Mutating a nanobody against a DUF695 domain-containing protein from Paenibacillaceae

Target sequence: MSDQWKVYLSKSKTLIRVDVGIIEDVPINDAVTLLEVNIKSRSFFSKKLDNELVGKVEDEIDSHLTDLDFVVGAITYADSKSFYYYTKQKDLLFNMLNKVLSKYKKLKCVISIGDDPNWQFYLENLYPDDLKSN

Starting nanobody, numbered sequentially along the chain: QVQLVESGGGLVQAGGSLRLSCTASGYTSAITTMAWYRQAPGKERELVAAISKGGSIKYADSVKGRFTISRDNTKNTVSLQMDSLKPEDTAVYYCNAIIETEDGPLLYYFWGQGTQVTVSS

Predicted starting complex, target first:
Amino acid sequence: MSDQWKVYLSKSKTLIRVDVGIIEDVPINDAVTLLEVNIKSRSFFSKKLDNELVGKVEDEIDSHLTDLDFVVGAITYADSKSFYYYTKQKDLLFNMLNKVLSKYKKLKCVISIGDDPNWQFYLENLYPDDLKSN
Amino acid sequence: QVQLVESGGGLVQAGGSLRLSCTASGYTSAITTMAWYRQAPGKERELVAAISKGGSIKYADSVKGRFTISRDNTKNTVSLQMDSLKPEDTAVYYCNAIIETEDGPLLYYFWGQGTQVTVSS
Repeated sequence: MSDQWKVYLSKSKTLIRVDVGIIEDVPINDAVTLLEVNIKSRSFFSKKLDNELVGKVEDEIDSHLTDLDFVVGAITYADSKSFYYYTKQKDLLFNMLNKVLSKYKKLKCVISIGDDPNWQFYLENLYPDDLKSN
Repeated sequence: QVQLVESGGGLVQAGGSLRLSCTASGYTSAITTMAWYRQAPGKERELVAAISKGGSIKYADSVKGRFTISRDNTKNTVSLQMDSLKPEDTAVYYCNAIIETEDGPLLYYFWGQGTQVTVSS
């Protein structure tokens, strides 16, 4: 994780938090698996997401990450929040996420996993367009 | 886990056709839904079509009548027939498989690496 983070609104008005310096620290084709954790409320009566609870989830995930796992950003939607990771150890990270997230019964979580060796998702969906250039 | 392999992308002229295919391997018996998503540069990833194990189908409005999704459960394959292609259909197309747990708070989405579809005028 680098010291260069940006927070901005996307064109679709979602709030994006992204490590813009991480690409300098991790070569393309090195951490090839992208994982997303999308978190929403499971409450029947309210869709409003409990930000303090989501913060606890984020902190617990971060406490288990190793130097083979890379936190690259987050997107905040109206009723959910997504966290994004690239990893060199996809089976270990997937299993850890499953164990952590299954404990939070008030949340509905989607774990997404797929290979992205060129970091195309990060570059096209997280990295600010006005910093891509030239 | 589940691994997805897409094929069938390429370059085609407007008005033409392509057929995308995606085969799932691994823990495929638990897959409830298979889908195609697409993403053009500068745009968000969007659902194109989805098909459940039971045969329920959903299409994006922009592709209704032109695209047809089908699923072969014995081969764990989902296909997308794309007819009457337009330049605005140009995107990377991603195969997606979903596993829903009965008793847990978790859903699992598995993604392929994507296949490029380019429609020239």

Every structure and outcome here is a model's prediction, not a laboratory measurement.

The first variant paired L106M with Y109K in the binder's CDR3 loop and far outperformed the starting design in silico. M106 kept leucine's contacts with target L101, S102, C109 and I111, losing only N98. K109, like tyrosine, lay against target V110 and S112, with its backbone hydrogen-bonded to target I111 and I113. Binder G104 gained a backbone hydrogen bond to target K108, while binder P105 left target S102. Flexible side chains may have let the loop settle better, though neither mutation was tested alone. This variant became the parent.

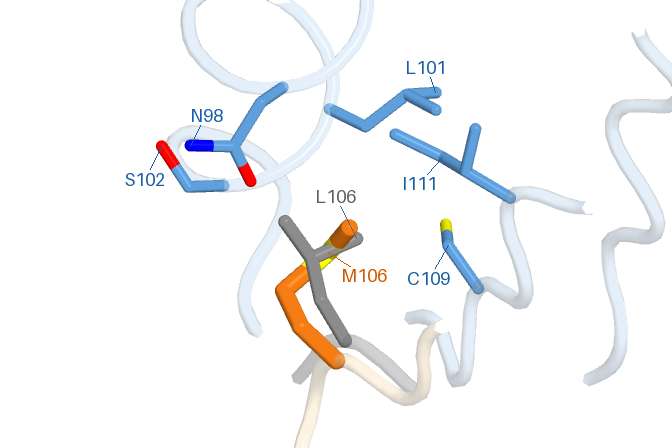
L106M near target N98, L101, S102, C109 and I111, with the old side chain gray, the new one orange and target residues blue. Throughout, dashed lines are the polar contacts of just the one model drawn; only those that persist from model to model count as bonds in the text.

G104E, Y108S and F110W together were strongly disfavored by the calculation. The model could not place the binder reliably. In the parent, binder Y108 rested on target F94, N98 and I111 and hydrogen-bonded to N98, while binder F110 met target F94 and I113. Serine would leave much of that surface uncovered, one possible cause among three changes.

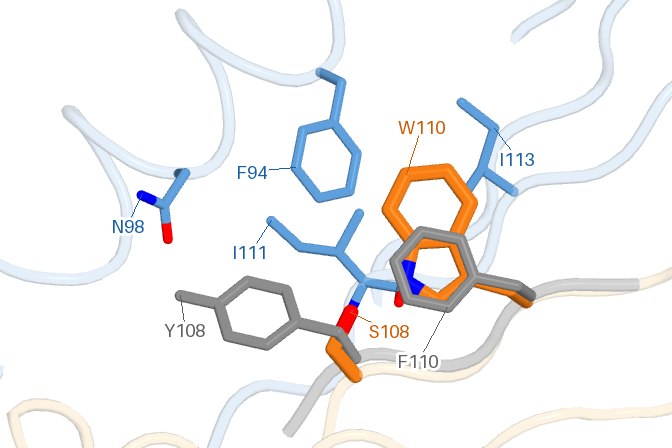
Y108S and F110W overlaid on the parent's pose, near target F94, N98, I111 and I113.

F110Y alone greatly underperformed the parent in silico. It added only a hydroxyl to the ring that touched target F94 and I113, yet no dependable binding pose emerged, leaving no new contacts to explain the result.

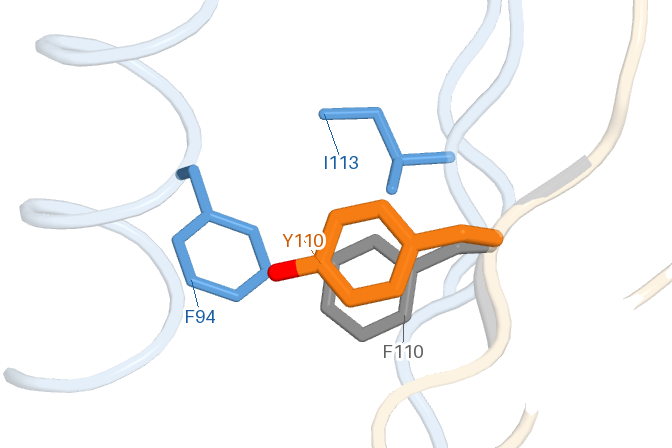
F110Y beside target F94 and I113.

Combining D103L, Y108D and F110I also left a variant that the calculation heavily disfavored. Its placement was uncertain. Binder D103 had only grazed target R42, but the other mutations removed both rings from target F94 and would put a charge near a largely nonpolar patch.

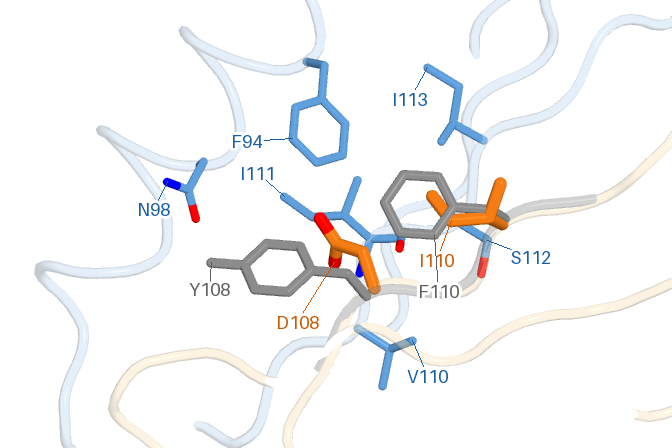
Y108D and F110I overlaid on the parent's pose, near target F94, N98 and V110 through I113.

With P105S, the binder outperformed its parent in silico. Serine kept proline's backbone hydrogen bond to target C109 and added contact with target R42, to which binder D103 now made a backbone hydrogen bond. In the framework, Q1 gained contact with target D91, while Q39, G42 and E44 lost hydrogen bonds to target N125, E124 and S12. Releasing proline's constraint may have eased the loop's approach to the target strand. P105S was carried forward.

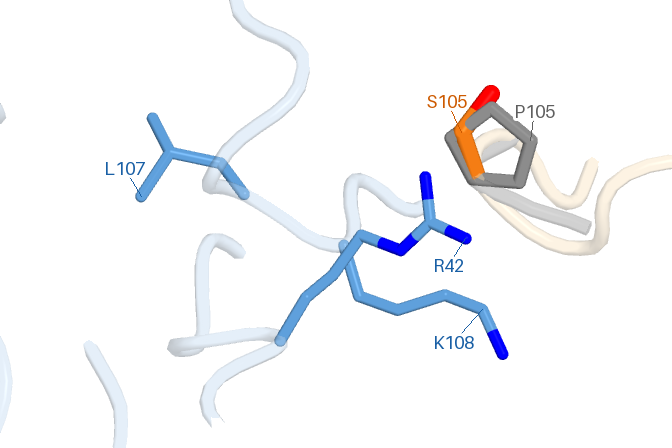
P105S near target R42, L107 and K108.

The next variant, S105P with L107F, was disfavored by a wide margin in the calculation. Restoring proline undid the contacts with target R42. Binder F107 kept leucine's backbone bonds to target C109 and I111 and its contact with V110, and also reached target K108. The reversal probably contributed, and the ring's added contact did not rescue the variant.

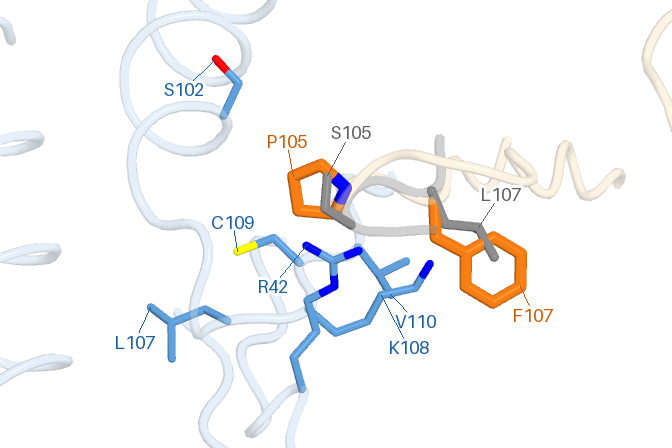
L107F and S105P near target R42, S102 and L107 through V110.

Y108N, made on its own, underperformed severely in silico. The model found no trustworthy pose. Asparagine can form hydrogen bonds but cannot span target F94, N98 and I111 as tyrosine did, which suggests that the ring's broad packing mattered.

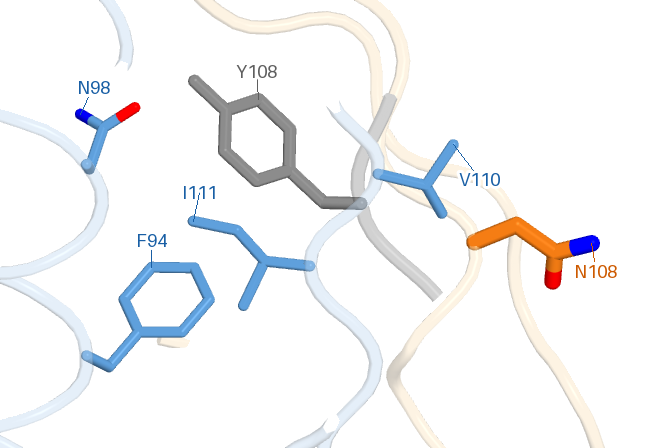
Y108N overlaid on the parent's pose, near target F94, N98, V110 and I111.

G104V, L107E and F110Y came next, and the calculation favored the combination. Binder V104 made a backbone hydrogen bond to target K108, which glycine had only brushed in this parent. E107 preserved leucine's backbone bonds and contact with target V110, and Y110 kept target I113 but left F94. Framework Q39 and E44 regained their hydrogen bonds and Q113 touched target D115, while Q1 lost its contacts. Binder D103 lost its bond to target R42, and in this design formed a salt bridge with target K105.

Valine may have steadied the loop, and glutamate may suit the nearby positive charge of target K108, but the credit cannot be divided. F110Y had fared badly alone, so its effect apparently depended on its neighbors. All three mutations entered the parent.

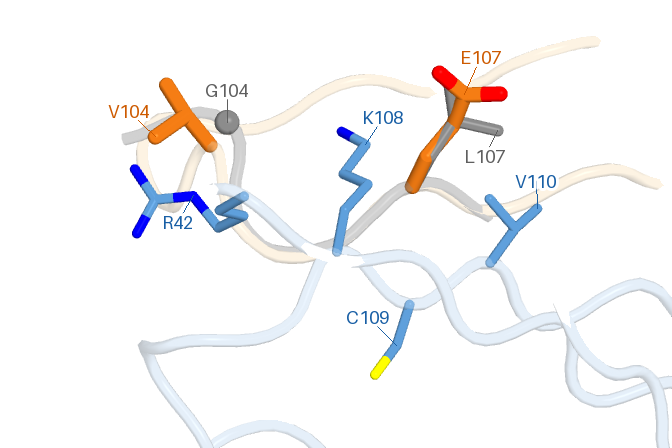
L107E and G104V near target R42, K108, C109 and V110.

Y108R plus K109R substantially underperformed this new parent in silico. Binder R108 still touched target F94 and hydrogen-bonded to N98, but lost packing against N98 and I111. R109 reproduced lysine's contacts, while binder M106 slid from target S102 and C109 toward N98. The hydrogen bond at binder position 108 seemed insufficient without the ring.

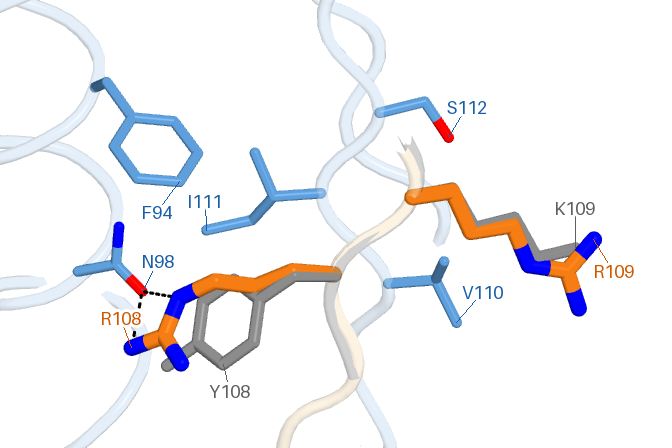
K109R and Y108R near target F94, N98, V110, I111 and S112.

The calculation disfavored a variant carrying S105A, M106I and Y108L. Binder A105 picked up target R42, but I106 lost methionine's contact with target C109. L108 retained target F94 and I111 while giving up N98 entirely. Leucine may have replaced tyrosine's nonpolar role only in part, and it had no way to supply the hydrogen bond.

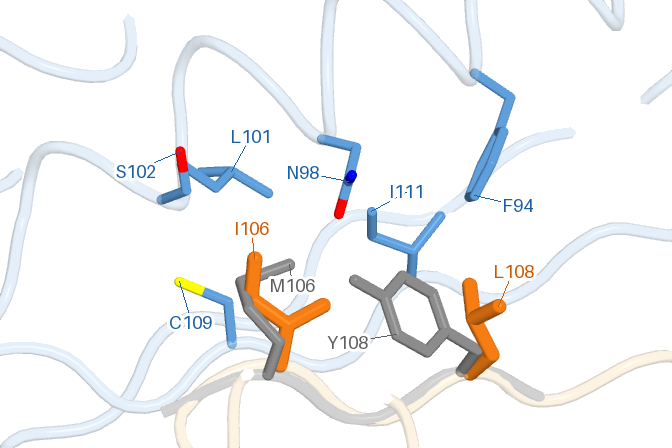
M106I and Y108L near target F94, N98, L101, S102, C109 and I111.

K109I performed about the same as the parent in silico. Isoleucine made the same contacts with target V110 and S112 and the same backbone bonds, so lysine's charge appeared dispensable. The parent kept K109.

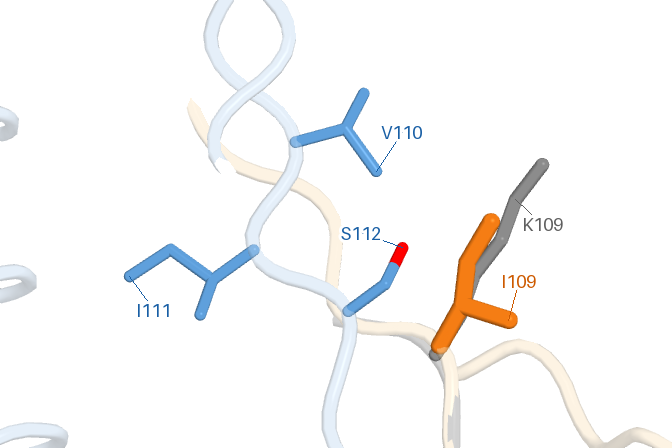
K109I beside target V110, I111 and S112.

Y108S, K109D and Y110W together were sharply disfavored by the calculation. No reliable complex was predicted. Losing binder Y108 may have been enough, given the Y108N result, although aspartate would also offer little nonpolar surface to target V110 and tryptophan might crowd target I113.

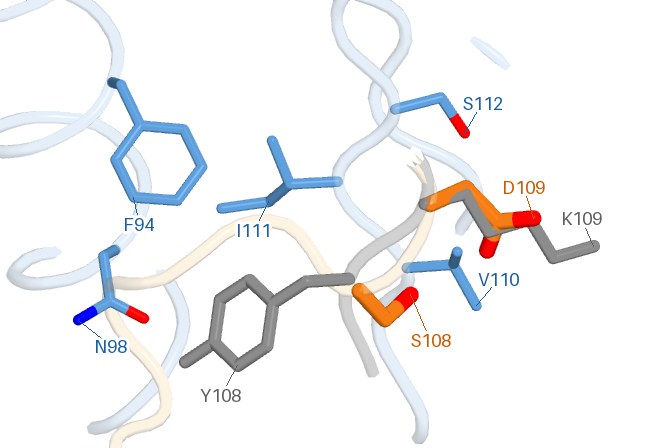
K109D and Y108S overlaid on the parent's pose, near target F94, N98, V110, I111 and S112.

A variant with S105T, K109T and Y110I underperformed in silico. Binder T105 added contacts with target R42 and K105, and I110 still touched target I113. T109 traded lysine's packing on target V110 and S112 for a hydrogen bond to S112. That exchange, or the loss of the ring at binder position 110, may have outweighed the additions.

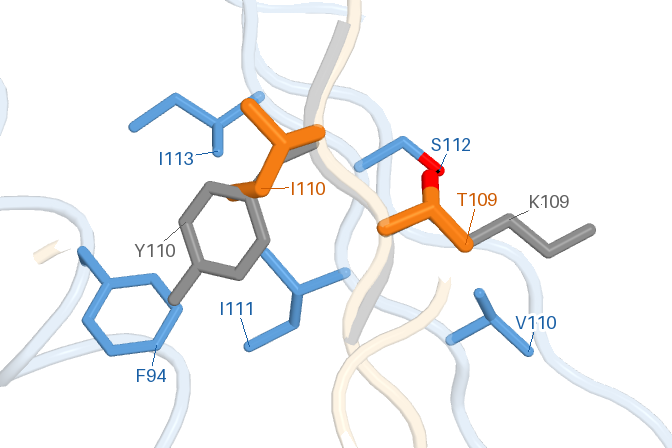
K109T and Y110I near target F94 and V110 through I113.

The single mutation K109L was disfavored by the calculation. Leucine kept all of lysine's contacts, and binder E107 even gained a salt bridge to target K108. The contacts do not explain the decline, or why leucine differed from isoleucine.

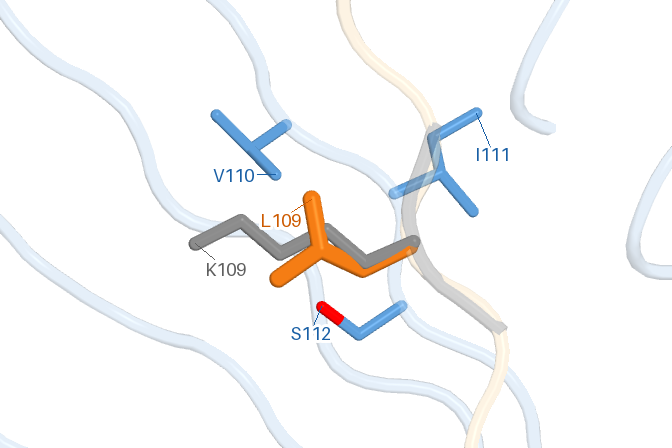
K109L beside target V110, I111 and S112.

S105K, Y108I and K109R produced a variant that markedly underperformed in silico. The binder's new K105 touched target R42 and K105 and hydrogen-bonded to the backbone of target S102, but binder D103 lost its salt bridge and M106 left target S102. Binder I108 retained only target F94, while R109 matched lysine's contacts. Positive charge beside two basic target residues may have compounded the loss of tyrosine.

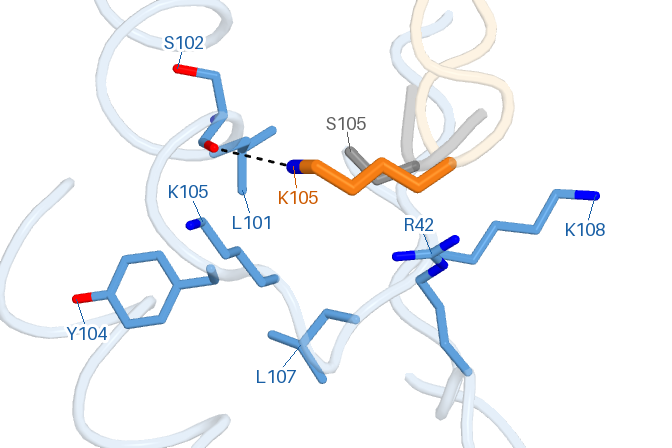
S105K near target R42, L101, S102, Y104, K105, L107 and K108.

D103Q, S105K and Y110H were, as a set, strongly disfavored by the calculation. The binder shifted on the target. Its Q103 exchanged the salt bridge for a backbone bond to target R42 and packing on target S102 and K105, while H110 held no stable contact. Binder K105 reached along the strand to target V110 and I111, and M106 moved from target L101 and S102 to F94. The loop seemed to have slipped out of its alignment with the strand.

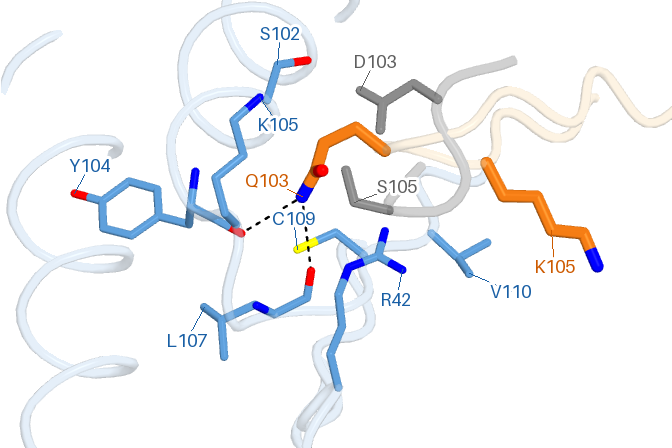
D103Q and S105K near target R42, S102, Y104, K105, L107, C109 and V110.

On its own, E107W greatly underperformed in silico. Tryptophan kept glutamate's backbone bonds and contact with target V110, and added target K108. Binder S105 gained target R42, but V104 lost its bond to target K108 and M106 left target S102. As may have happened with phenylalanine here, a bulky ring seemed to fit poorly beside target K108.

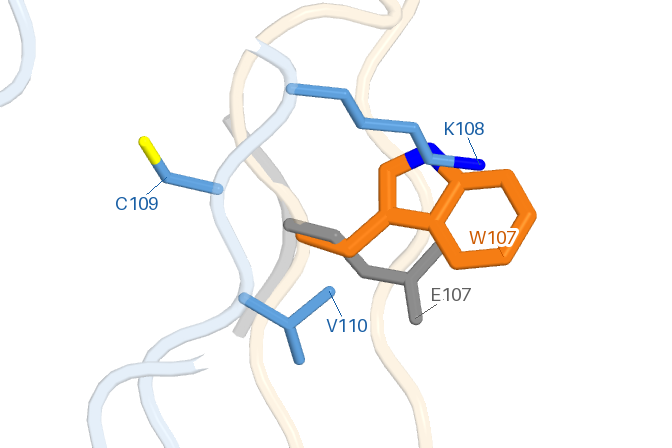
E107W beside target K108, C109 and V110.

The best design overall carried G104V, P105S, L106M, L107E, Y109K and F110Y. It far outperformed the starting nanobody in silico, with a confidently predicted interface.

Final sequence: QVQLVESGGGLVQAGGSLRLSCTASGYTSAITTMAWYRQAPGKERELVAAISKGGSIKYADSVKGRFTISRDNTKNTVSLQMDSLKPEDTAVYYCNAIIETEDVSMEYKYWGQGTQVTVSS

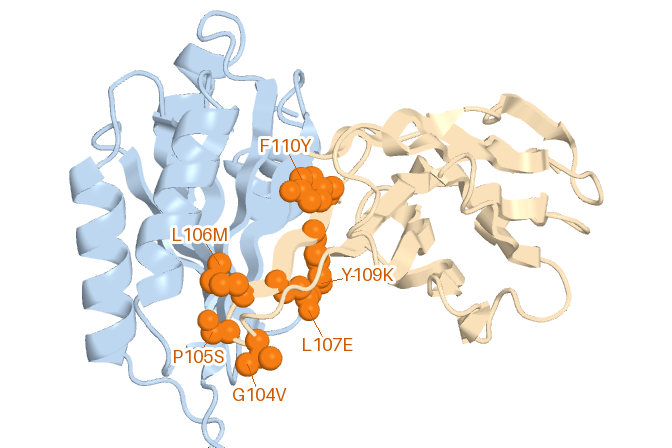
The final complex, with the target pale blue, the binder pale orange and side chains that differ from the start as orange spheres.

The predictions favor a CDR3 that pairs with the target's strand at C109, I111 and I113, through backbone bonds from binder positions 105, 107, 109 and 111. Among side chains, the clearest preference is for binder Y108, covering target F94 and I111 and hydrogen-bonding to N98. Every variant that replaced it underperformed, although only asparagine was tested alone. Binder position 106 is well served by a flexible nonpolar residue such as methionine, lying between the helix at target L101 and S102 and the strand.

Near the target's basic R42, K105 and K108, the calculation favors serine over proline at binder position 105, and its best design has D103, V104 and E107. Binder position 109 accepts lysine or isoleucine against target V110, while position 110 accommodates phenylalanine or, depending on its neighbors, tyrosine against target I113. The predictions argue against large rings at binder position 107 and leucine at 109 and, less directly, against lysine at 105.